# Redesigning a Three-Helix Minibinder Against a Tick Transposon Protein

The target is a putative transposon protein from Ixodidae, the hard ticks; the sequence shown may be one domain of it.

Target sequence: MTMFNEITKHYKLQRRVYSPPHHKLNRAQSVQWRQLQTKSYRNLALLHAMYPEIYATAQCKDCKARASLEHILWECQVLNHSNENAASTDSLRARWLAVLLSSVLDDQLWAIQRAEEAARRQDLLADT

Starting binder: SEEELIEKAFLEMMKPMLDFMETGDEEELRKKFSKIRKKYSDNPEALLKGFEKVMKVADEIMGQ

Every structure and every outcome below is computed, not measured: each effect on binding is a call based on how a structure prediction model scored the interface.

## 1. Methionine 17 to arginine, threonine 23 to tyrosine, arginine 37 to tryptophan

On the binder's first helix, Met17 lies lightly against the target's Ser40 and Met50, and Thr23 brushes its Leu13 and Arg15. On helix 2, the binder's Arg37 hydrogen-bonds to the backbone of the target's Met50 and packs against Tyr51 and Pro52. Does changing all three reduce how well the binder is predicted to hold the target?

Result: Yes, the predicted hold is reduced, and the starting design remains the incumbent. The binder settles into a different pose. Its new Arg17 hydrogen-bonds to the backbone of the target's Thr38 and Tyr23 packs on Glu6, but Trp37 finds no lasting partner. Losing arginine's hydrogen bond may contribute, though the mutations can't be separated.

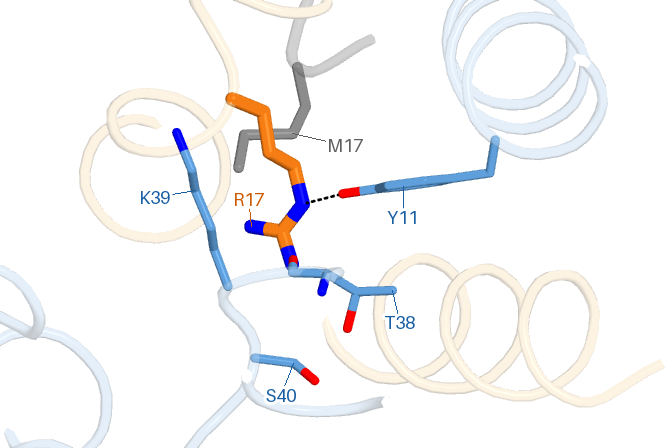
Close-up of methionine 17 to arginine, with the old side chain gray, the new one orange and the target's Tyr11, Thr38, Lys39 and Ser40 blue; the old binder is laid onto the new pose. Here and below, any dashes link polar atoms that lie close in one sampled model; the text counts only contacts that most of the models share.

## 2. Phenylalanine 20 to proline, glutamate 26 to phenylalanine, methionine 62 to isoleucine

The binder's Phe20, on helix 1, packs on the target's Lys39, Ser40 and Leu46. Glu26, on helix 2, forms a salt bridge with Arg66, and Met62, on helix 3, covers Val31, Arg34, Gln35 and Thr38. Tell me plainly whether this trio helps or harms predicted binding.

Result: It harms it, by a wide margin in the prediction, so the incumbent stays. The model can't place this variant reliably, leaving no new contacts to read. Phenylalanine has no charge with which to replace the salt bridge to Arg66, which is one plausible cost among the three.

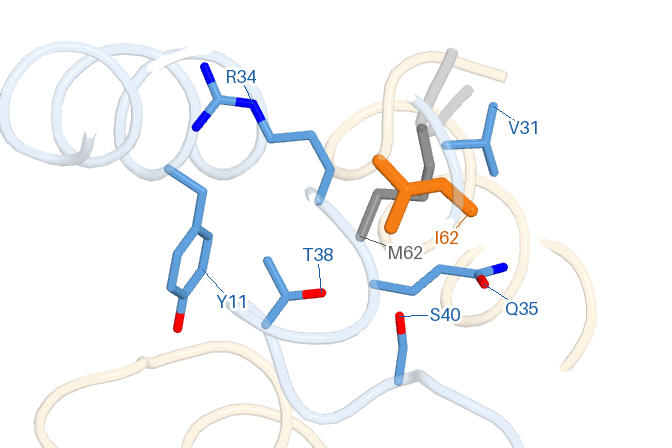
Close-up of methionine 62 to isoleucine, with the target's Tyr11, Val31, Arg34, Gln35, Thr38 and Ser40.

## 3. Leucine 18 to phenylalanine, arginine 37 to aspartate, glycine 63 to tryptophan

Leu18, on the binder's helix 1, grazes the target's Ile7. Gly63, at the end of helix 3, sits lightly by Arg27 and Val31. Arg37 is again the residue bonded to the backbone of the target's Met50 and packed on Tyr51 and Pro52. What happens to predicted affinity when all three change?

Result: Predicted affinity falls sharply, and the incumbent is kept. No dependable arrangement emerges for the new side chains. Aspartate is shorter than arginine and oppositely charged, so it probably can't do the same job at position 37; the other mutations may hurt too.

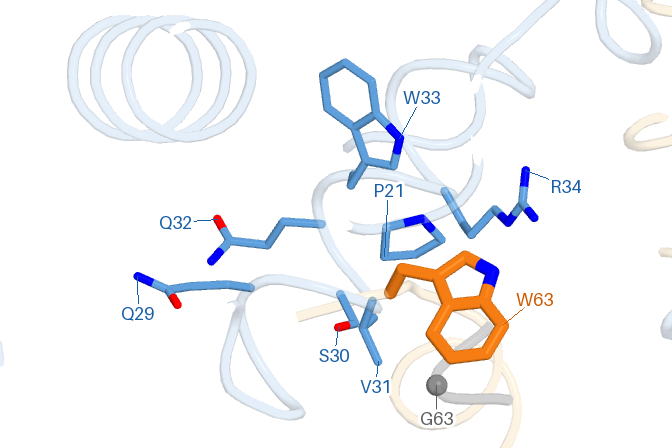
Close-up of glycine 63 to tryptophan, laid onto the earlier design's pose, with the target's Pro21, Gln29, Ser30, Val31, Gln32, Trp33 and Arg34.

## 4. Leucine 48 to tyrosine, valine 57 to tryptophan

Both residues sit on the binder's third helix. Leu48 packs on the target's Tyr51 and Ile54, while Val57 packs on Phe4. Is the variant with two larger aromatic residues predicted to bind the target more strongly?

Result: No, it appears to bind far more weakly, and the incumbent holds its place. The predicted complex is too uncertain to show where either aromatic ring would go. The added bulk may not fit where smaller greasy side chains sat, but the pair doesn't reveal which change matters more.

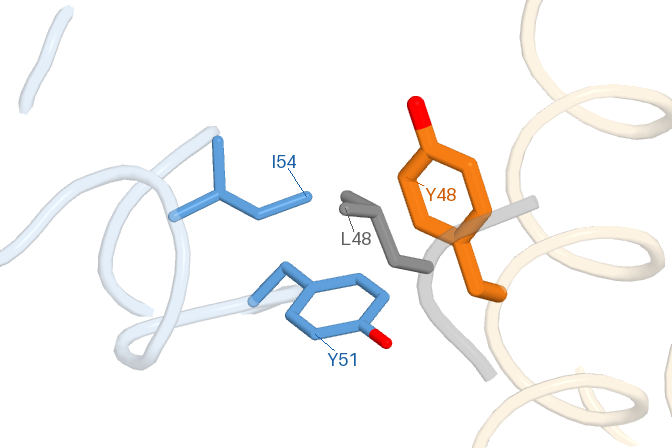
Close-up of leucine 48 to tyrosine, with the target's Tyr51 and Ile54.

## 5. Methionine 21 to aspartate

Met21 is on the binder's helix 1, where its backbone hydrogen-bonds to the target's Arg15. Does swapping its side chain for a short, charged one reduce how well the binder is predicted to hold on?

Result: Yes, the predicted hold is greatly reduced, and the incumbent is unchanged. This time a single mutation is responsible, although the model gives no trustworthy pose to explain it. Aspartate is smaller and negatively charged where methionine is greasy, so the likely problem is a charge placed where the interface favors a nonpolar side chain.

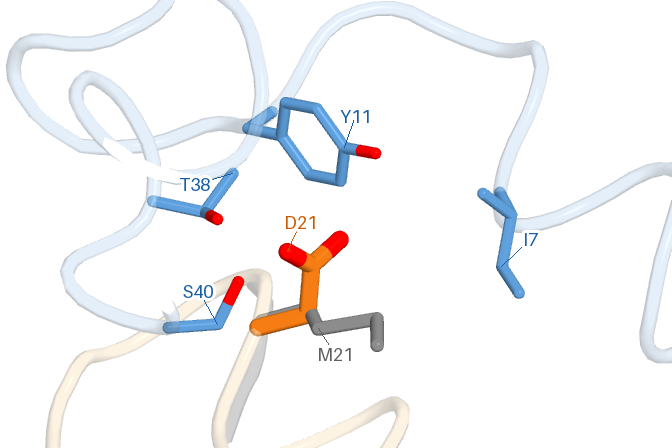
Close-up of methionine 21 to aspartate, laid onto the earlier design's pose, with the target's Ile7, Tyr11, Thr38 and Ser40.

## 6. Proline 44 to asparagine

Pro44 stands at the start of the binder's helix 3 and has only a glancing contact with the target's Tyr51. Tell me plainly whether asparagine here helps or harms predicted binding.

Result: It harms it, and the predicted drop is large. The incumbent survives. Such a slight contact doesn't explain so big an effect, and the variant's own placement is unclear. Proline is stiffer than asparagine, so the mutation may disturb the binder's own shape, but that is only a guess.

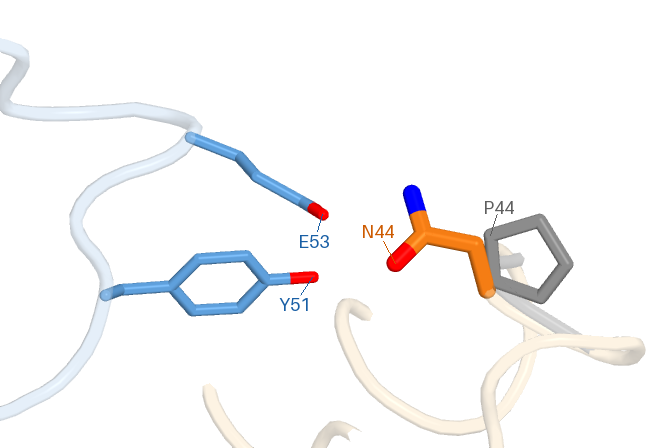
Close-up of proline 44 to asparagine, laid onto the earlier design's pose, with the target's Tyr51 and Glu53.

## 7. Leucine 48 to methionine

Back on helix 3, the binder's Leu48 packs on the target's Tyr51 and Ile54. Methionine is also nonpolar, but longer and more flexible. What does this lone mutation do to predicted affinity?

Result: Predicted affinity falls, and the incumbent stays. Met48 keeps only a loose touch on Tyr51 and Ile54. Elsewhere, the binder's Phe20 loses its packing on Ser40, Phe51 on Tyr55 and Met62 on Val31. Greasiness alone seems not to be enough here; leucine's more compact shape probably suits this spot better.

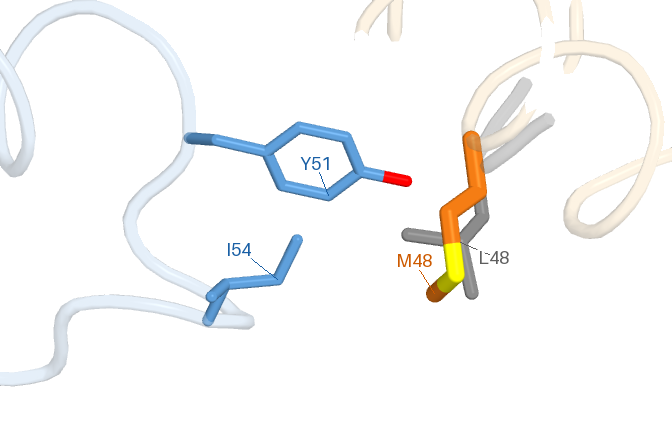
Close-up of leucine 48 to methionine, with the target's Tyr51 and Ile54.

## 8. Methionine 17 to phenylalanine

Met17, on the binder's helix 1, makes only light contact with the target's Ser40 and Met50. Is the phenylalanine variant predicted to bind the target more strongly?

Result: Yes, it appears to bind more strongly, and it becomes the new incumbent. Phe17 now packs firmly on the target's Met50. Nearby, the binder's Met21 gains packing on Thr38 and Ser40, while Phe20 gives up its contact with Ser40. A broad, nonpolar ring likely covers the greasy Met50 better than methionine did.

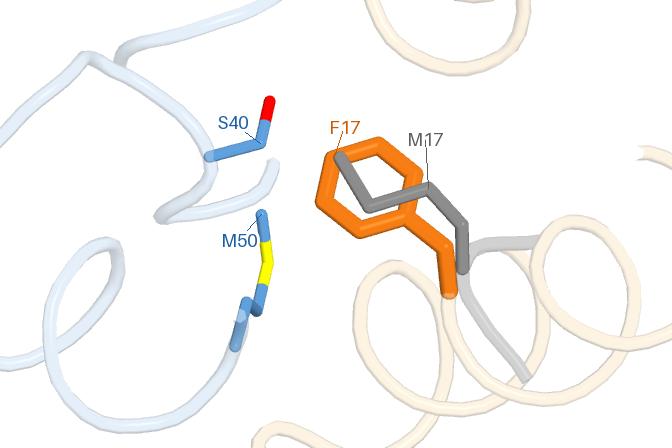
Close-up of methionine 17 to phenylalanine, with the target's Ser40 and Met50.

## 9. Glutamate 22 to histidine, glutamate 26 to aspartate, phenylalanine 33 to tryptophan

The binder's Glu22, on helix 1, lies loosely near the target's Thr8, Lys9, Tyr11 and Lys12. On helix 2, Glu26 holds its salt bridge with Arg66 and Phe33 packs on Met50. Does this combination reduce how well the binder is predicted to hold the target?

Result: Yes, the predicted hold is much reduced, so the Phe17 design remains the incumbent. The model loses a clear view of the interface. Aspartate keeps the negative charge at position 26 but is shorter, and may not reach Arg66 as well; the other two mutations remain equally possible causes.

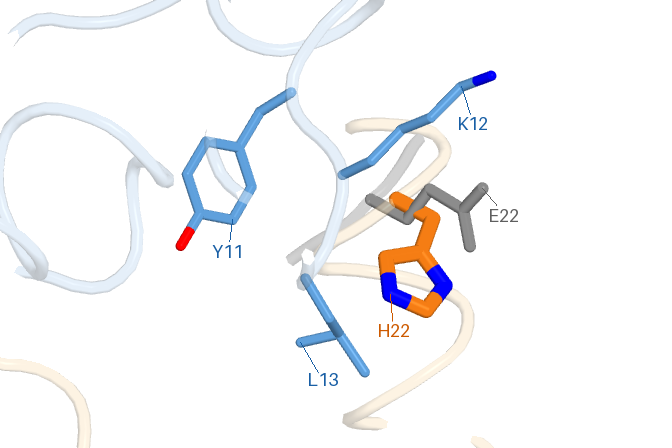
Close-up of glutamate 22 to histidine, laid onto the earlier design's pose, with the target's Tyr11, Lys12 and Leu13.

## 10. Aspartate 19 to asparagine

Asp19 is on the binder's helix 1 and has no steady contact with the target. Asparagine is nearly the same size but lacks the negative charge. Tell me plainly whether the mutation helps or harms predicted binding.

Result: It harms it, by a plain margin in the prediction, and the incumbent is kept. Asn19 has no steady contact with the target either, so the contacts don't account for the loss. The missing charge is the obvious difference, but how it matters is unresolved.

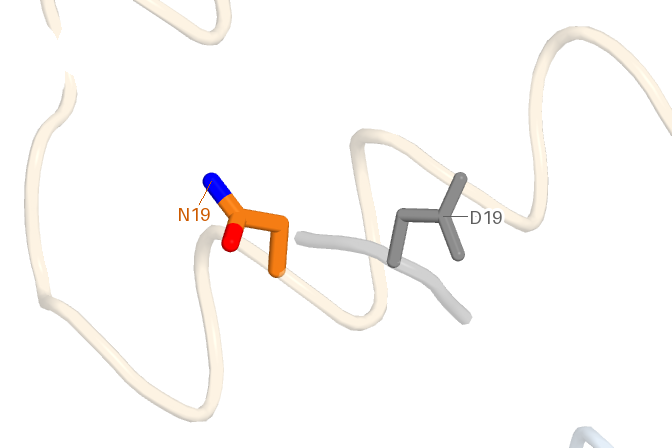
Close-up of aspartate 19 to asparagine, where no target residue is close enough to be drawn.

## 11. Lysine 15 to isoleucine, glutamate 22 to lysine

Both positions are on the binder's helix 1. Lys15 has no steady target contact, while Glu22 rests lightly near the target's Thr8, Lys9, Tyr11 and Lys12. What is the change in predicted affinity when the two mutate together?

Result: Predicted affinity falls steeply, and the incumbent stays. No firm placement is available for either new side chain, and the old contacts were too light to explain the size of the drop. The result counts against this pair in this background, not against either mutation alone.

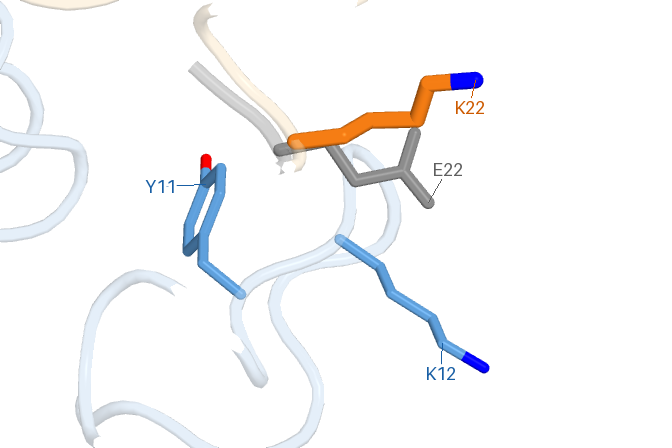
Close-up of glutamate 22 to lysine, laid onto the earlier design's pose, with the target's Tyr11 and Lys12.

## 12. Arginine 30 to tryptophan, isoleucine 61 to asparagine, methionine 62 to leucine

The binder's Arg30, on helix 2, packs on the target's Ala49. On helix 3, Ile61 has no steady partner and Met62 packs on Val31, Arg34 and Thr38. Is this variant predicted to bind the target more strongly?

Result: No, it appears to bind far more weakly, and the incumbent is retained. The new side chains can't be located with any assurance. Putting polar asparagine in place of greasy isoleucine may be unfavorable, but the trial can't separate that from the changes at 30 and 62.

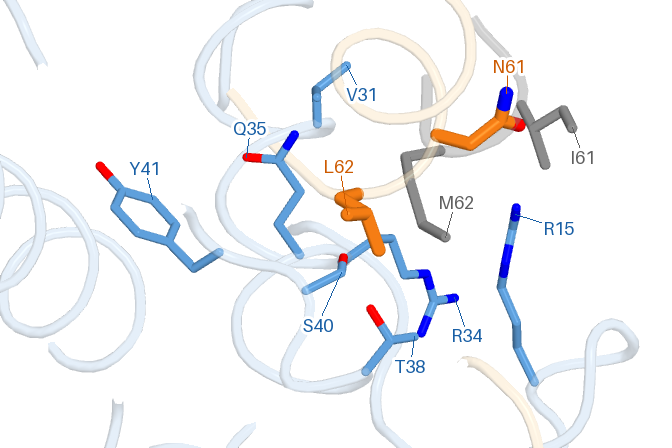
Close-up of methionine 62 to leucine and isoleucine 61 to asparagine, laid onto the earlier design's pose, with the target's Arg15, Val31, Arg34, Gln35, Thr38, Ser40 and Tyr41.

## 13. Leucine 47 to methionine, phenylalanine 51 to tryptophan

On the binder's helix 3, Leu47 packs on the target's Tyr51, and Phe51 packs on Met50 and that same tyrosine. Both replacements are still largely nonpolar. Do they reduce how well the binder is predicted to hold on?

Result: Yes, the predicted hold drops heavily, leaving the incumbent in place. The modelled interface is no longer reliable enough to read. Since greasiness is mostly preserved, size and shape are the likelier trouble, with tryptophan bulkier than phenylalanine, but the two effects remain entangled.

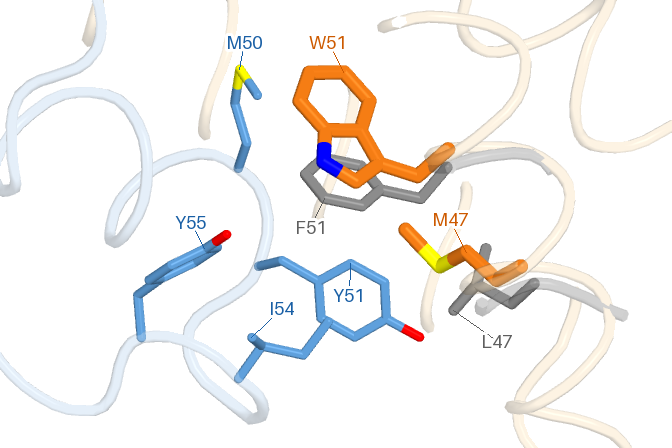
Close-up of phenylalanine 51 to tryptophan and leucine 47 to methionine, laid onto the earlier design's pose, with the target's Met50, Tyr51, Ile54 and Tyr55.

## 14. Glutamate 22 to lysine, glycine 63 to alanine

Glu22, on the binder's helix 1, hovers near the target's Thr8, Lys9, Tyr11 and Lys12. Gly63, near the end of helix 3, just reaches Arg27 and Val31. Tell me plainly whether this pair helps or harms predicted binding.

Result: It helps, and this variant becomes the incumbent. Lys22 now packs on the target's Gln14, and Ala63 packs on Arg27. Lysine's longer side chain and alanine's added methyl group each offer more to touch, a likely reason for the predicted gain, though its split between them is unknown.

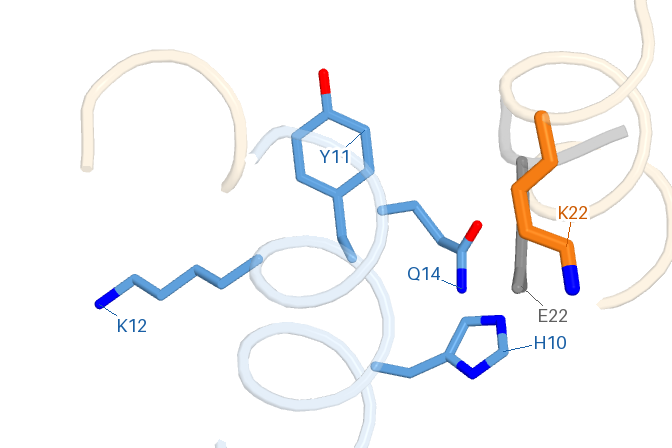
Close-up of glutamate 22 to lysine, with the target's His10, Tyr11, Lys12 and Gln14.

## 15. Lysine 15 to isoleucine, glutamate 45 to lysine, alanine 58 to serine

None of these binder residues has a steady target contact: Lys15 is on helix 1, Glu45 and Ala58 on helix 3. What happens to predicted affinity when all three mutate?

Result: Predicted affinity rises, and this variant takes over as the incumbent. Ile15 packs on the target's Met3 and Ile7, while Lys45 and Ser58 still touch nothing steadily. The binder's Leu18 also gains packing on Phe4, Phe20 on Ser40 and Leu48 on Ile54. Isoleucine plausibly suits this nonpolar patch better than charged lysine, but the other mutations may contribute.

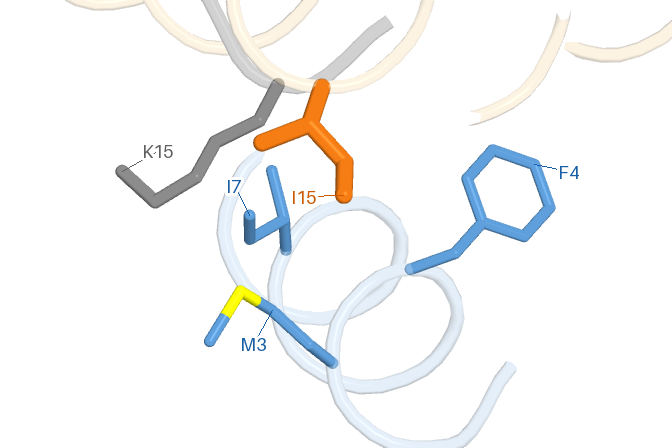
Close-up of lysine 15 to isoleucine, with the target's Met3, Phe4 and Ile7.

## 16. Glutamate 4 to lysine, lysine 22 to glutamate, leucine 47 to alanine

Glu4, on the binder's helix 1, has no steady partner. Lys22 now hydrogen-bonds to the target's His10 and packs on His10, Tyr11 and Gln14, and Leu47, on helix 3, packs on Tyr51. Is this variant predicted to bind the target more strongly?

Result: No, it appears to bind more weakly, so the incumbent stays. Glu22 keeps packing on Gln14 and adds a backbone hydrogen bond there, but loses His10 and Tyr11. Ala47 barely meets Tyr51, and Lys4 remains without a steady contact. Alanine's smaller side chain likely gives up useful greasy contact, alongside whatever the change at 22 costs.

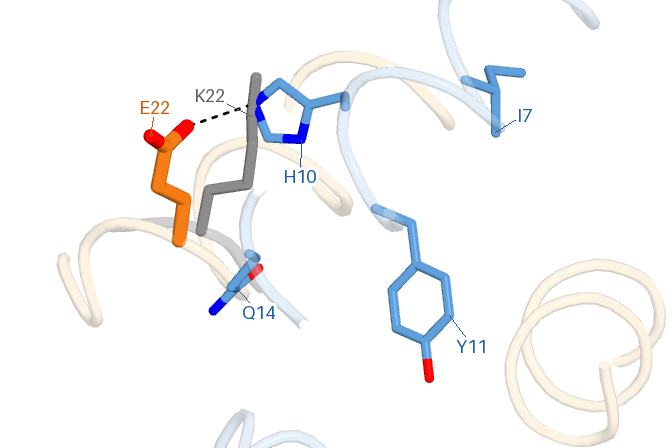
Close-up of lysine 22 to glutamate, with the target's Ile7, His10, Tyr11 and Gln14.

## 17. Arginine 30 to methionine, glutamine 64 to tryptophan

The binder's Arg30, on helix 2, packs on the target's Ala49. Gln64, at the chain's tail, hydrogen-bonds to Lys12 and packs on it, while its backbone bonds to Arg15. Does changing both reduce how well the binder is predicted to hold the target?

Result: Yes, the predicted hold is reduced, and the incumbent remains. Met30 still packs on Ala49. Trp64 keeps the backbone bond to Arg15 and packs on Thr8, but loses Lys12. The binder's Met14 and Leu18 also lose Phe4, and Ile15 loses Ile7. Replacing polar glutamine with a large aromatic is a plausible cause, not an isolated one.

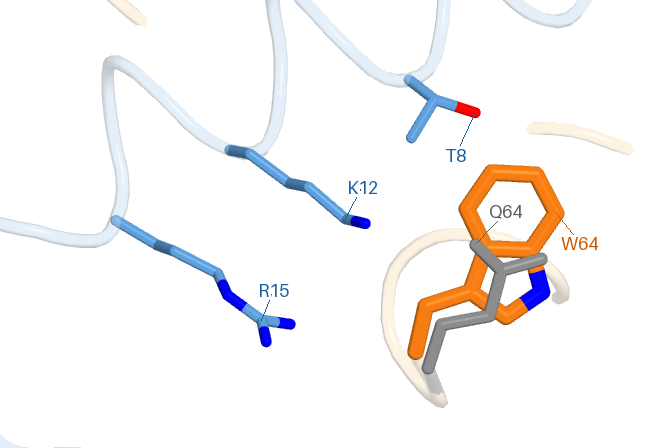
Close-up of glutamine 64 to tryptophan, with the target's Thr8, Lys12 and Arg15.

## The overall best

The best design is the variant from trial 15, carrying Ile15, Phe17, Lys22, Lys45, Ser58 and Ala63. It is predicted to bind far better than the starting design, with a confidently modelled interface.

Final binder: SEEELIEKAFLEMMIPFLDFMKTGDEEELRKKFSKIRKKYSDNPKALLKGFEKVMKVSDEIMAQ

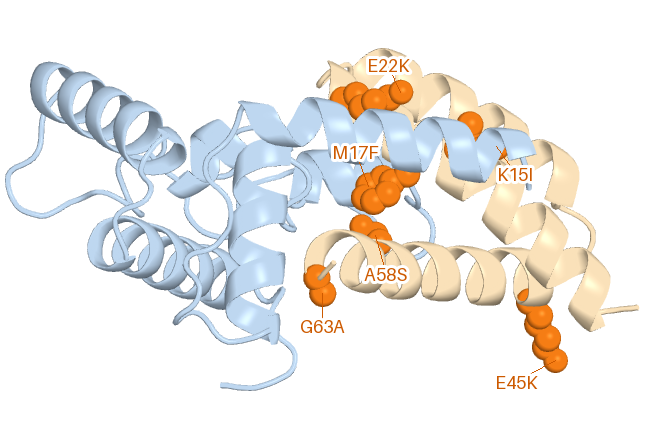
The whole final complex, with the target pale blue, the binder pale orange and the side chains that differ from the start shown as orange spheres.

## What this target wants from a binder

The predictions favor a mostly greasy interface with a few well-placed polar contacts. The clearest lessons come from single mutations: phenylalanine at binder position 17 to cover the target's Met50, leucine at 48 against Tyr51 and Ile54, and methionine rather than aspartate at 21. They also favor keeping Pro44 and Asp19, though contacts explain neither.

Other preferences are less certain because the mutations came in groups. Isoleucine at 15 fits the patch around Met3 and Ile7, and lysine at 22 reaches His10, Tyr11 and Gln14. That pair fared badly together in trial 11, yet both sit in the best design, so background matters. Leu47 and Phe51 around Tyr51, Phe33 on Met50, and Phe20 and Met62 along helix 1 and helix 3 are best left as they are until tested singly.

Among polar contacts, the predictions favor keeping Arg37 for the backbone of Met50, Glu26 for Arg66 and Gln64 for Lys12; every variant that replaced one of them fared worse, always in company. What to avoid is charge in a greasy spot, bulk where a smaller side chain already packs well, and several changes at once to residues that already carry the interface.